# A minibinder against a VRR-NUC domain

The target is a VRR-NUC domain-containing protein from Nitrosomonadaceae. Its binding site is an exposed β-strand edge flanked by helices and loops, here engaged by a 73-residue minibinder. All structures and binding outcomes are in silico predictions, not measurements.

Target sequence: MTVLRRAARVDANQSEIVEAFRKLGCSVLIISQLKNCCDLIVARGHTAAVEVKDGRLPPSKRQLTEGEMGFMHSWKGLYFIVESLDDVLRVVKELEA

Starting binder: MSEEIKIEFEKDDDGKLKVKIERRPDGRIIEINWESFKQLFEKDKNGKLVPKPKYKDKPPFSDEVLEEISKLL

The predicted pose of the binder on its target:
């Protein structure tokens, strides 16, 4: 089927997720190189920490690592796991509110 | 000054379960996948679901919320 099913499920990797956020008008800072941190800082009105997972993987491969759990638990702001382009749309809606 | 917590379970288009945690009064939102949400908890010696010690105070979960979560496991 089509490369991207715009009205349907789309699984994506980090580069596709970043591109989608930017195309939707968000600022994106990539910080995935930092240990025990999230992958992205994303802003549009509001700002969030975003962790990227590959939604095509089995559930056991999409869970946060221990370090990622620590970051999520201690983070005082908005936090989202993004596993697909559909999740990007959900996050942008939250950031605009 | 204690935080009030609202937890919602939502399915995405693929049927994946997402967990949205809203902290009040400040309105902060955390949305994670079910697989990661489960990592907040453990079973005690009686099989009762309890938060792991390092997550016990944030967010605080009532016994009612813990019972509902147990039904999803």
């Amino acid at each position: 089927m089509t490369v991207l099913r715009r009205a349907a499920r789309v699984d994506a990797n980090q580069s596709e997720i970043v591109e989608a956020f930017r195309k939707l008008g968000c600022s994106v800072l990539i910080i995935s190189q930092l240990k025990n941190c999230c992958d992205l800082i994303v802003a549009r009105g509001h700002t969030a920490a975003v962790e990227v997972k590959d939604g095509r993987l089995p559930p056991s491969k999409r869970q946060l690592t221990e370090g990622e759990m620590g970051f999520m638990h201690s983070w005082k702001g908005l936090y989202f796991i993004v596993e697909s382009l559909d999740d990007v749309l959900r996050v942008v809606k939250e950031l605009e509110a | 000054m204690s935080e009030e917590i609202k937890i919602e379970f939502e399915k995405d288009d693929d049927g994946k379960l997402k967990v949205k945690i809203e902290r009040r009064p400040d309105g902060r939102i955390i949305e994670i996948n079910w697989e990661s949400f489960k990592q907040l908890f453990e079973k005690d010696k009686n099989g009762k679901l309890v938060p792991k010690p390092k997550y016990k105070d944030k967010p605080p979960f009532s016994d009612e919320v813990l019972e509902e979560i147990s039904k999803l496991l």

The binder's third strand pairs with the backbone of target Tyr79 and Ile81. Its second strand reaches target Glu83, Asp87 and Glu94, while its first two helices meet the target's surface from Pro59 to His73.

Each variant is made from the template, the best design so far, and compared with it. Mutated residues always belong to the binder, and their contact partners to the target.

## The paired strand and its flanks

The first variant is D14G+I29V+N33R. Loop residue Asp14 grazes Arg9. In the third strand, Ile29 rests on Leu78 and Phe80, and Asn33 hydrogen-bonds to Glu83 and the Arg62 backbone. Modeling suggests that the binder loses much of its affinity. No reliable pose emerges, so the cause is uncertain, though arginine may be too long for the niche of Asn33.

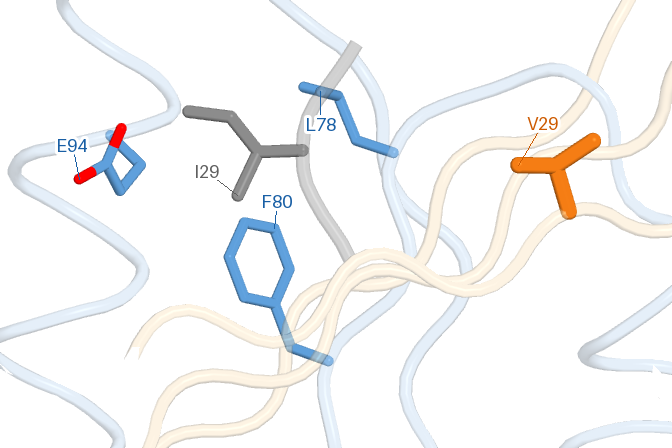
I29V laid onto the earlier pose, with the old side chain gray, the new one orange, and target Leu78, Phe80 and Glu94 blue. The close-ups each come from a single predicted structure, whose polar contacts are dashed; the description keeps to bonds found in a majority of the models.

In E4S+D13K+I32L+P59F, loop residue Asp13 starts near the like-charged Asp86, and strand residue Ile32 lies against Met72, Tyr79 and Ile81. Binder Glu4 and Pro59 have no lasting contacts. The predicted verdict is a gain, and this variant becomes the template. Lys13 forms a salt bridge with Asp86, while Leu32 keeps Tyr79 and Ile81 and leaves Met72, which Phe59 now covers. Relieved repulsion and new aromatic packing may both contribute.

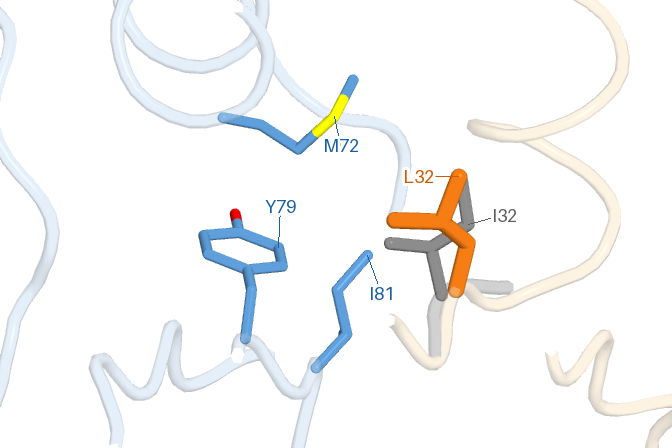
I32L beside target Met72, Tyr79 and Ile81.

I29G+L40I+F59L alters Ile29 on Phe80, Phe59 on Met72, and Leu40, which brushes Met69 and Met72 from the first helix. The complex is predicted to form far less readily. Gly29 keeps the backbone bond to Tyr79 but loses Phe80, Leu59 makes no steady contact, and Ile40 only skims Met69. Lost nonpolar cover is a likely cause, perhaps compounded by glycine's flexibility within a strand.

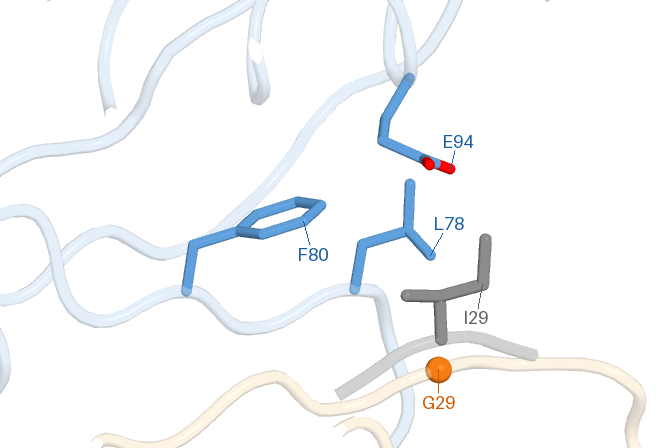
I29G with target Leu78, Phe80 and Glu94.

I30W+N33H changes the third strand where Ile30 meets Tyr79 and Asn33 sits against Ile81, bonded to Arg62 and Glu83. For this variant, predicted affinity is far lower than the template's. The model cannot place the binder with confidence. Either new ring might crowd the paired strands, but their effects cannot be separated.

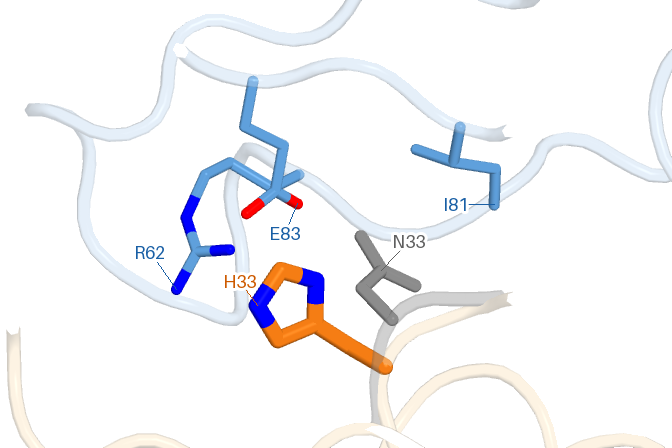
N33H among target Arg62, Ile81 and Glu83.

K13D+E31W+S36E involves the Lys13 salt bridge to Asp86, the third-strand Glu31 bridge to Arg90, and the hydrogen bond from Ser36, in the first helix, to the Leu64 backbone. Think of it as a large downgrade to predicted binding. Without a dependable pose, renewed repulsion at position 13 and excess bulk at 31 and 36 remain conjectures.

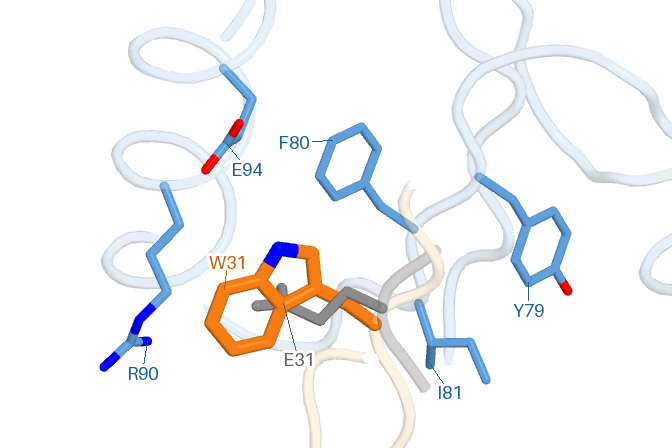
E31W near target Tyr79, Phe80, Ile81, Arg90 and Glu94.

## The charged patch and the methionine surface

K20F+Q39R replaces Lys20, which pairs with Glu94 from the second strand, and Gln39, which touches Met69 and bonds to the Leu64 backbone from the first helix. Set against the template, its computed affinity comes out behind. Arg39 keeps those contacts and adds Gln63, whereas Phe20 trades the salt bridge for packing against Arg90. The missing charge pair seems the likelier cost.

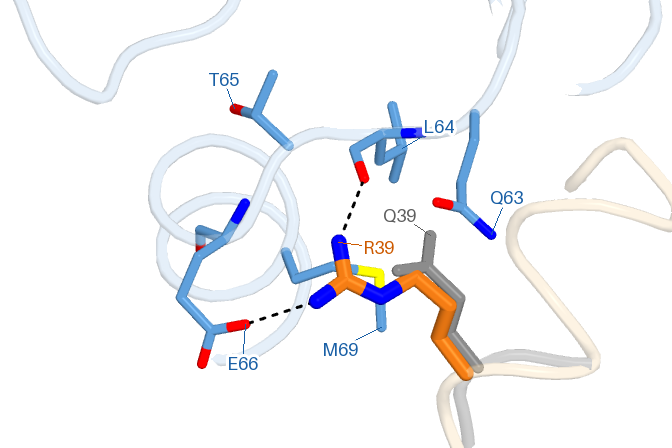
Q39R alongside target Gln63, Leu64 and Met69.

In E10W+K18A+I29R+K54Y, the outgoing Lys18 bridges Glu83 and Asp87 from the second strand. Glu10 grazes Arg90, Ile29 covers Phe80, and the Lys54 backbone bonds to His73. Modeling suggests a steep loss of affinity. Trp10 lies on Arg90, Tyr54 on His73, and Arg29 pairs with Glu94, but Ala18 reaches nothing and Arg29 leaves Phe80. The additions apparently cannot make up for the lost salt bridges and packing.

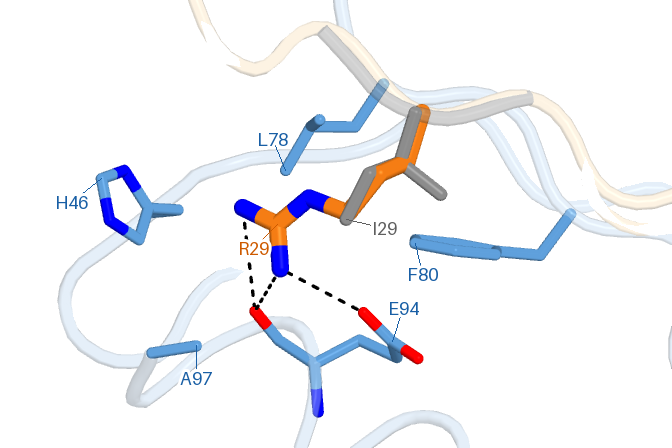
I29R with target His46, Leu78, Phe80, Glu94 and Ala97.

M1Q+E31I changes Met1, which has no steady partner, and Glu31, which lies on Phe80 while pairing with Arg90. The computed verdict is a gain, and both mutations enter the template. Ile31 preserves the backbone pairing and packs against Phe80 and Arg90. Binder Glu10 takes over the Arg90 salt bridge, although binder Lys13 loses its bridge to Asp86. Position 31 probably matters more, since a β-branched, nonpolar residue suits both a strand and an aromatic neighbor.

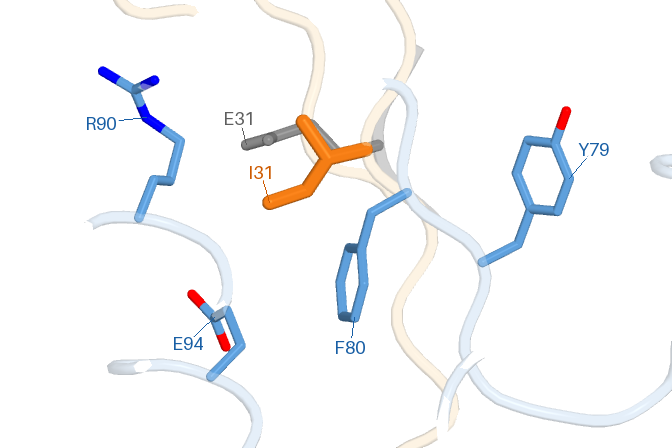
E31I against target Tyr79, Phe80, Arg90 and Glu94.

K11N+R28K+L40F+K54E alters light contacts of Lys11 with Arg90, Arg28 with Lys76 and Leu78, and Leu40 with Met69 and Met72, along with Lys54, whose backbone bonds to His73. The complex is expected to form less readily. Lys28 settles on Lys76, and Phe40 on Met69, Met72 and His73, but binder positions 54, 57 and 58 lose hydrogen bonds around His73. The larger ring may displace the binder's second helix.

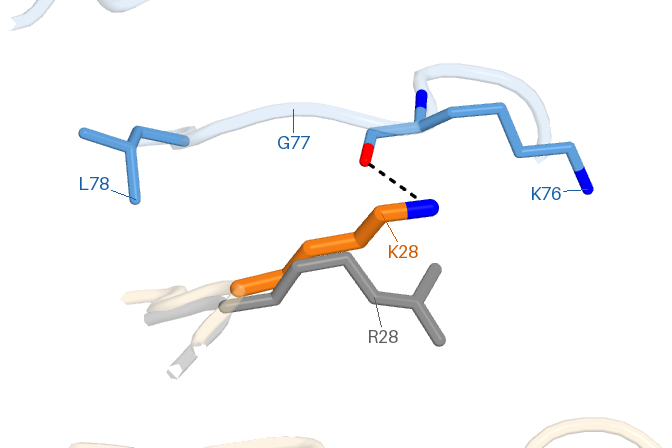
R28K beside target Lys76, Gly77 and Leu78.

K20R+I30L+V65Q acts on Lys20, paired with Glu94, on Ile30, resting against Tyr79, and on Val65, off the interface in the third helix. Predicted affinity is higher than the template's, so this variant takes its place. Arg20 retains the salt bridge, and Leu30 spans Met72 and Tyr79. Binder Ile29 and Ile31 also reach Leu78 and Glu94, respectively. A closer fit along the strand may explain the gain, though no single mutation can be credited.

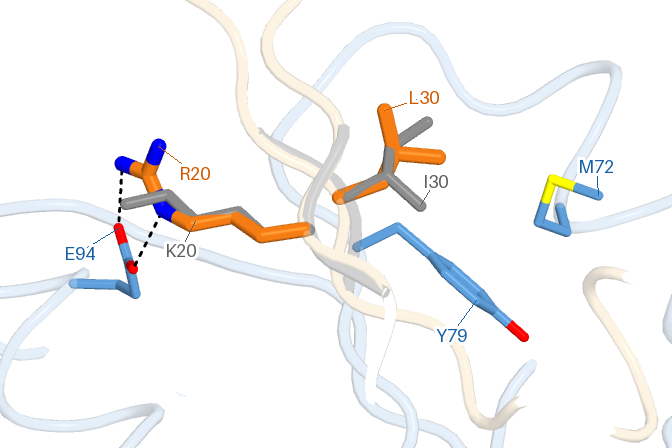
I30L and K20R with target Met72, Tyr79 and Glu94.

## The polar rim

K13R+N33K+Y55N replaces Lys13 on Asp86, Asn33 between Arg62 and Glu83, and Tyr55, which covers Met69 and His73 from the second helix. This is best read as a major downgrade to modeled binding, and no trustworthy pose results. Lysine might seem a natural partner for Glu83, but it probably cannot reproduce the short amide's hydrogen-bond geometry. Removing the tyrosine ring could also hurt.

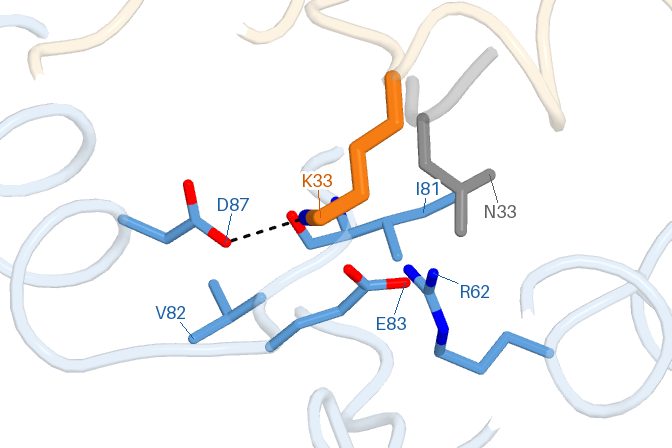
N33K near target Arg62, Ile81, Glu83 and Asp87.

In D12N+D57H+K58E, first-strand Asp12 starts near the acidic Asp86 and Asp87. In the second helix, Asp57 bonds to His73, and Lys58 contacts Met72, His73 and the Trp75 backbone. Predicted affinity comes out about even, and the template stays. Asn12 hydrogen-bonds to Ser84, Asp87 and Arg90, and Glu58 pairs with Lys76, but His57 disengages and binder Ser36 loses its bond to Leu64. Gains and losses plausibly cancel.

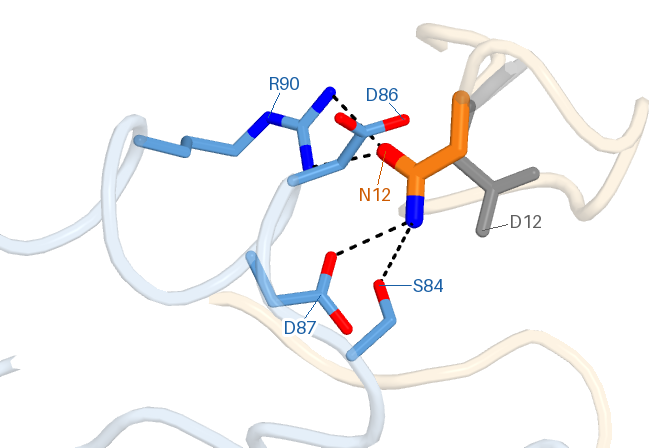
D12N among target Ser84, Asp86, Asp87 and Arg90.

## The acidic partners of the second strand

K18Y+I31W exchanges Lys18, bridging Glu83 and Asp87, and Ile31, nestled against Phe80, Arg90 and Glu94. Modeling suggests that affinity falls sharply. Tyr18 offers only a hydrogen bond to Glu83, while Trp31 keeps the strand pairing but loses Glu94. Withdrawing a positive charge from this acidic patch is probably costly, although the tryptophan may share responsibility.

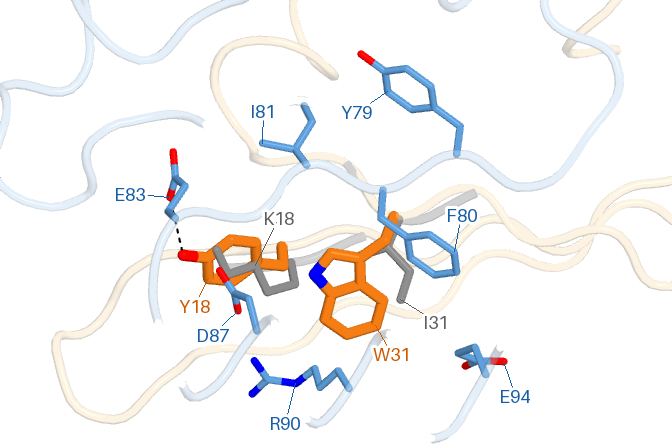
I31W and K18Y with target Phe80, Glu83, Asp87, Arg90 and Glu94.

R20Q+L40I concerns the Arg20 salt bridge to Glu94 and the glancing contacts of Leu40 with Met69 and Met72. The predicted verdict is a loss. Gln20 scarcely reaches Glu94, and Ile40 brushes only Met69. As with phenylalanine at position 20, the result is consistent with a preference for positive charge there.

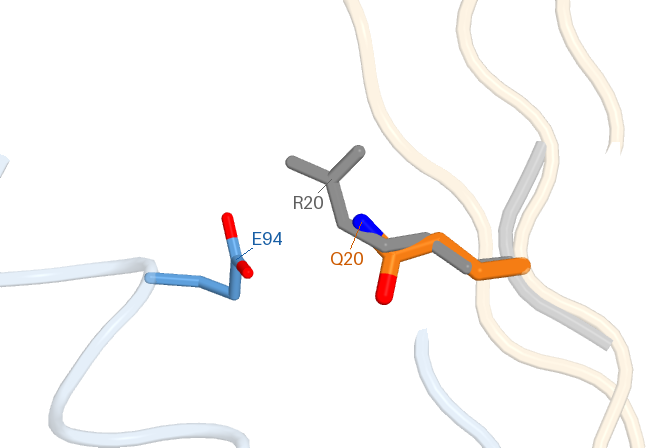
R20Q opposite target Glu94.

K18Y+R20K+I31W+F59Y changes Lys18 and Arg20, the partners of Glu83, Asp87 and Glu94, together with Ile31 on Phe80 and Phe59 on Met72. The modeled complex forms far less readily. Lys20 holds its salt bridge, but Tyr18 again makes only a hydrogen bond, Trp31 again loses Glu94, and Tyr59 merely grazes Met72 and His73. The shared K18Y+I31W pair could suffice to explain the drop.

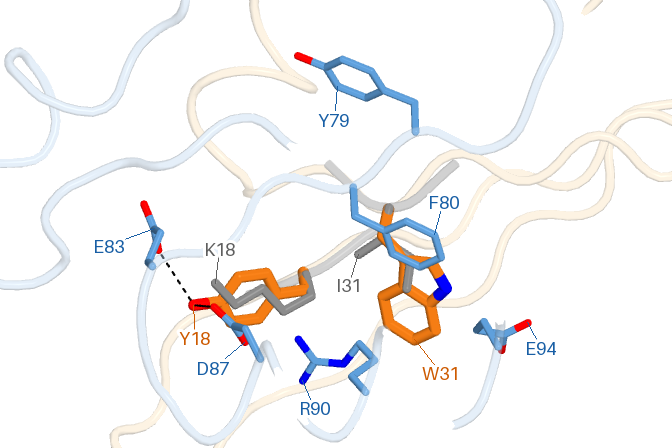
I31W and K18Y beside target Tyr79, Phe80, Glu83, Asp87, Arg90 and Glu94.

## Where the strand meets the first helix

K16R+R20K+S36Q+Q39L replaces second-strand Lys16, lying on Gly55 and Arg62, and Arg20, paired with Glu94. It also replaces Ser36 and Gln39, both bonded to the Leu64 backbone. Expected affinity is far below the template's. Gln36 keeps its bond and Lys20 its bridge, but Leu39 only skims Gln63, and Arg16 approaches the like-charged Arg62. Binder Asn33 and Glu35 lose their polar links to Arg62, suggesting that the whole junction is disturbed.

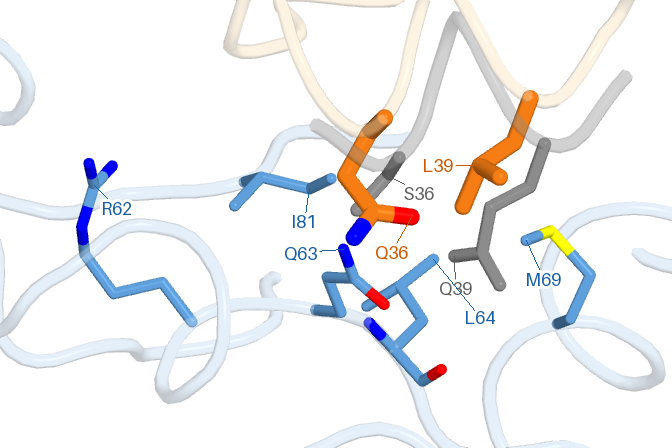
S36Q and Q39L with target Arg62, Gln63, Leu64, Met69 and Ile81.

I29V+L30I+N33W alters Ile29 on Leu78 and Phe80, Leu30 on Met72 and Tyr79, and Asn33, bonded to Arg62 and Glu83. Think of it as a severe downgrade to predicted binding. Val29 keeps its partners, Ile30 loses Met72, and Trp33 lies against Arg62 and Glu83 without hydrogen-bonding to either. Bulk appears to be a poor substitute for those directional bonds.

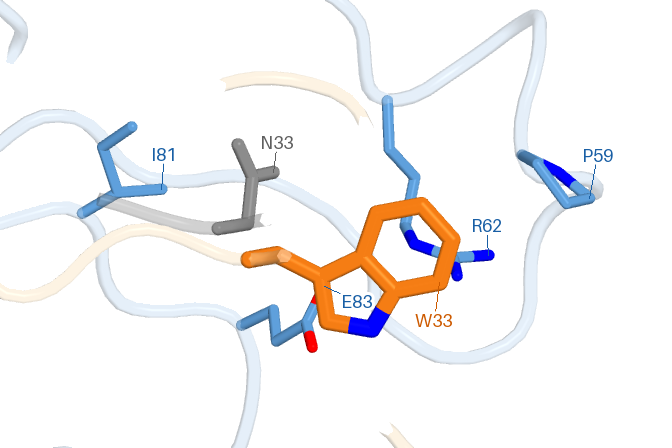
N33W near target Pro59, Arg62, Ile81 and Glu83.

## The interface as a whole

The best design carries M1Q+E4S+D13K+K20R+I30L+E31I+I32L+P59F+V65Q. It is predicted to bind far better than the starting design, and its interface is modeled with confidence.

Final binder: QSESIKIEFEKDKDGKLKVRIERRPDGRILILNWESFKQLFEKDKNGKLVPKPKYKDKFPFSDEQLEEISKLL

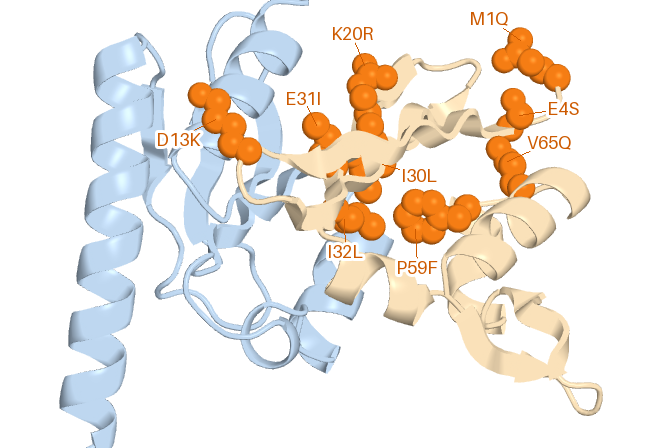
The final complex, with the target pale blue, the binder pale orange, and side chains that differ from the start as orange spheres.

Because mutations always come in groups, preferences at single positions are inferences. The predictions favor an aliphatic binder strand, Ile29, Leu30, Ile31 and Leu32, paired with the target's Tyr79 to Ile81 edge, while binder Tyr55 and Phe59 cover the target's Met69 and Met72 surface. Around this core they favor positive charges at binder positions 18 and 20, facing target Glu83, Asp87 and Glu94, and lysine over aspartate at 13. At the junction with the first helix, they favor the neutral hydrogen-bonding side chains of binder Asn33, Ser36 and Gln39, which hold the target backbone.

The predictions argue against larger residues at binder positions 33 and 36, tryptophan at 30 or 31, glycine or arginine at 29, and uncharged residues at 18 or 20. They favor adding nonpolar contact where it leaves the backbone hydrogen bonds and the second strand's salt bridges intact.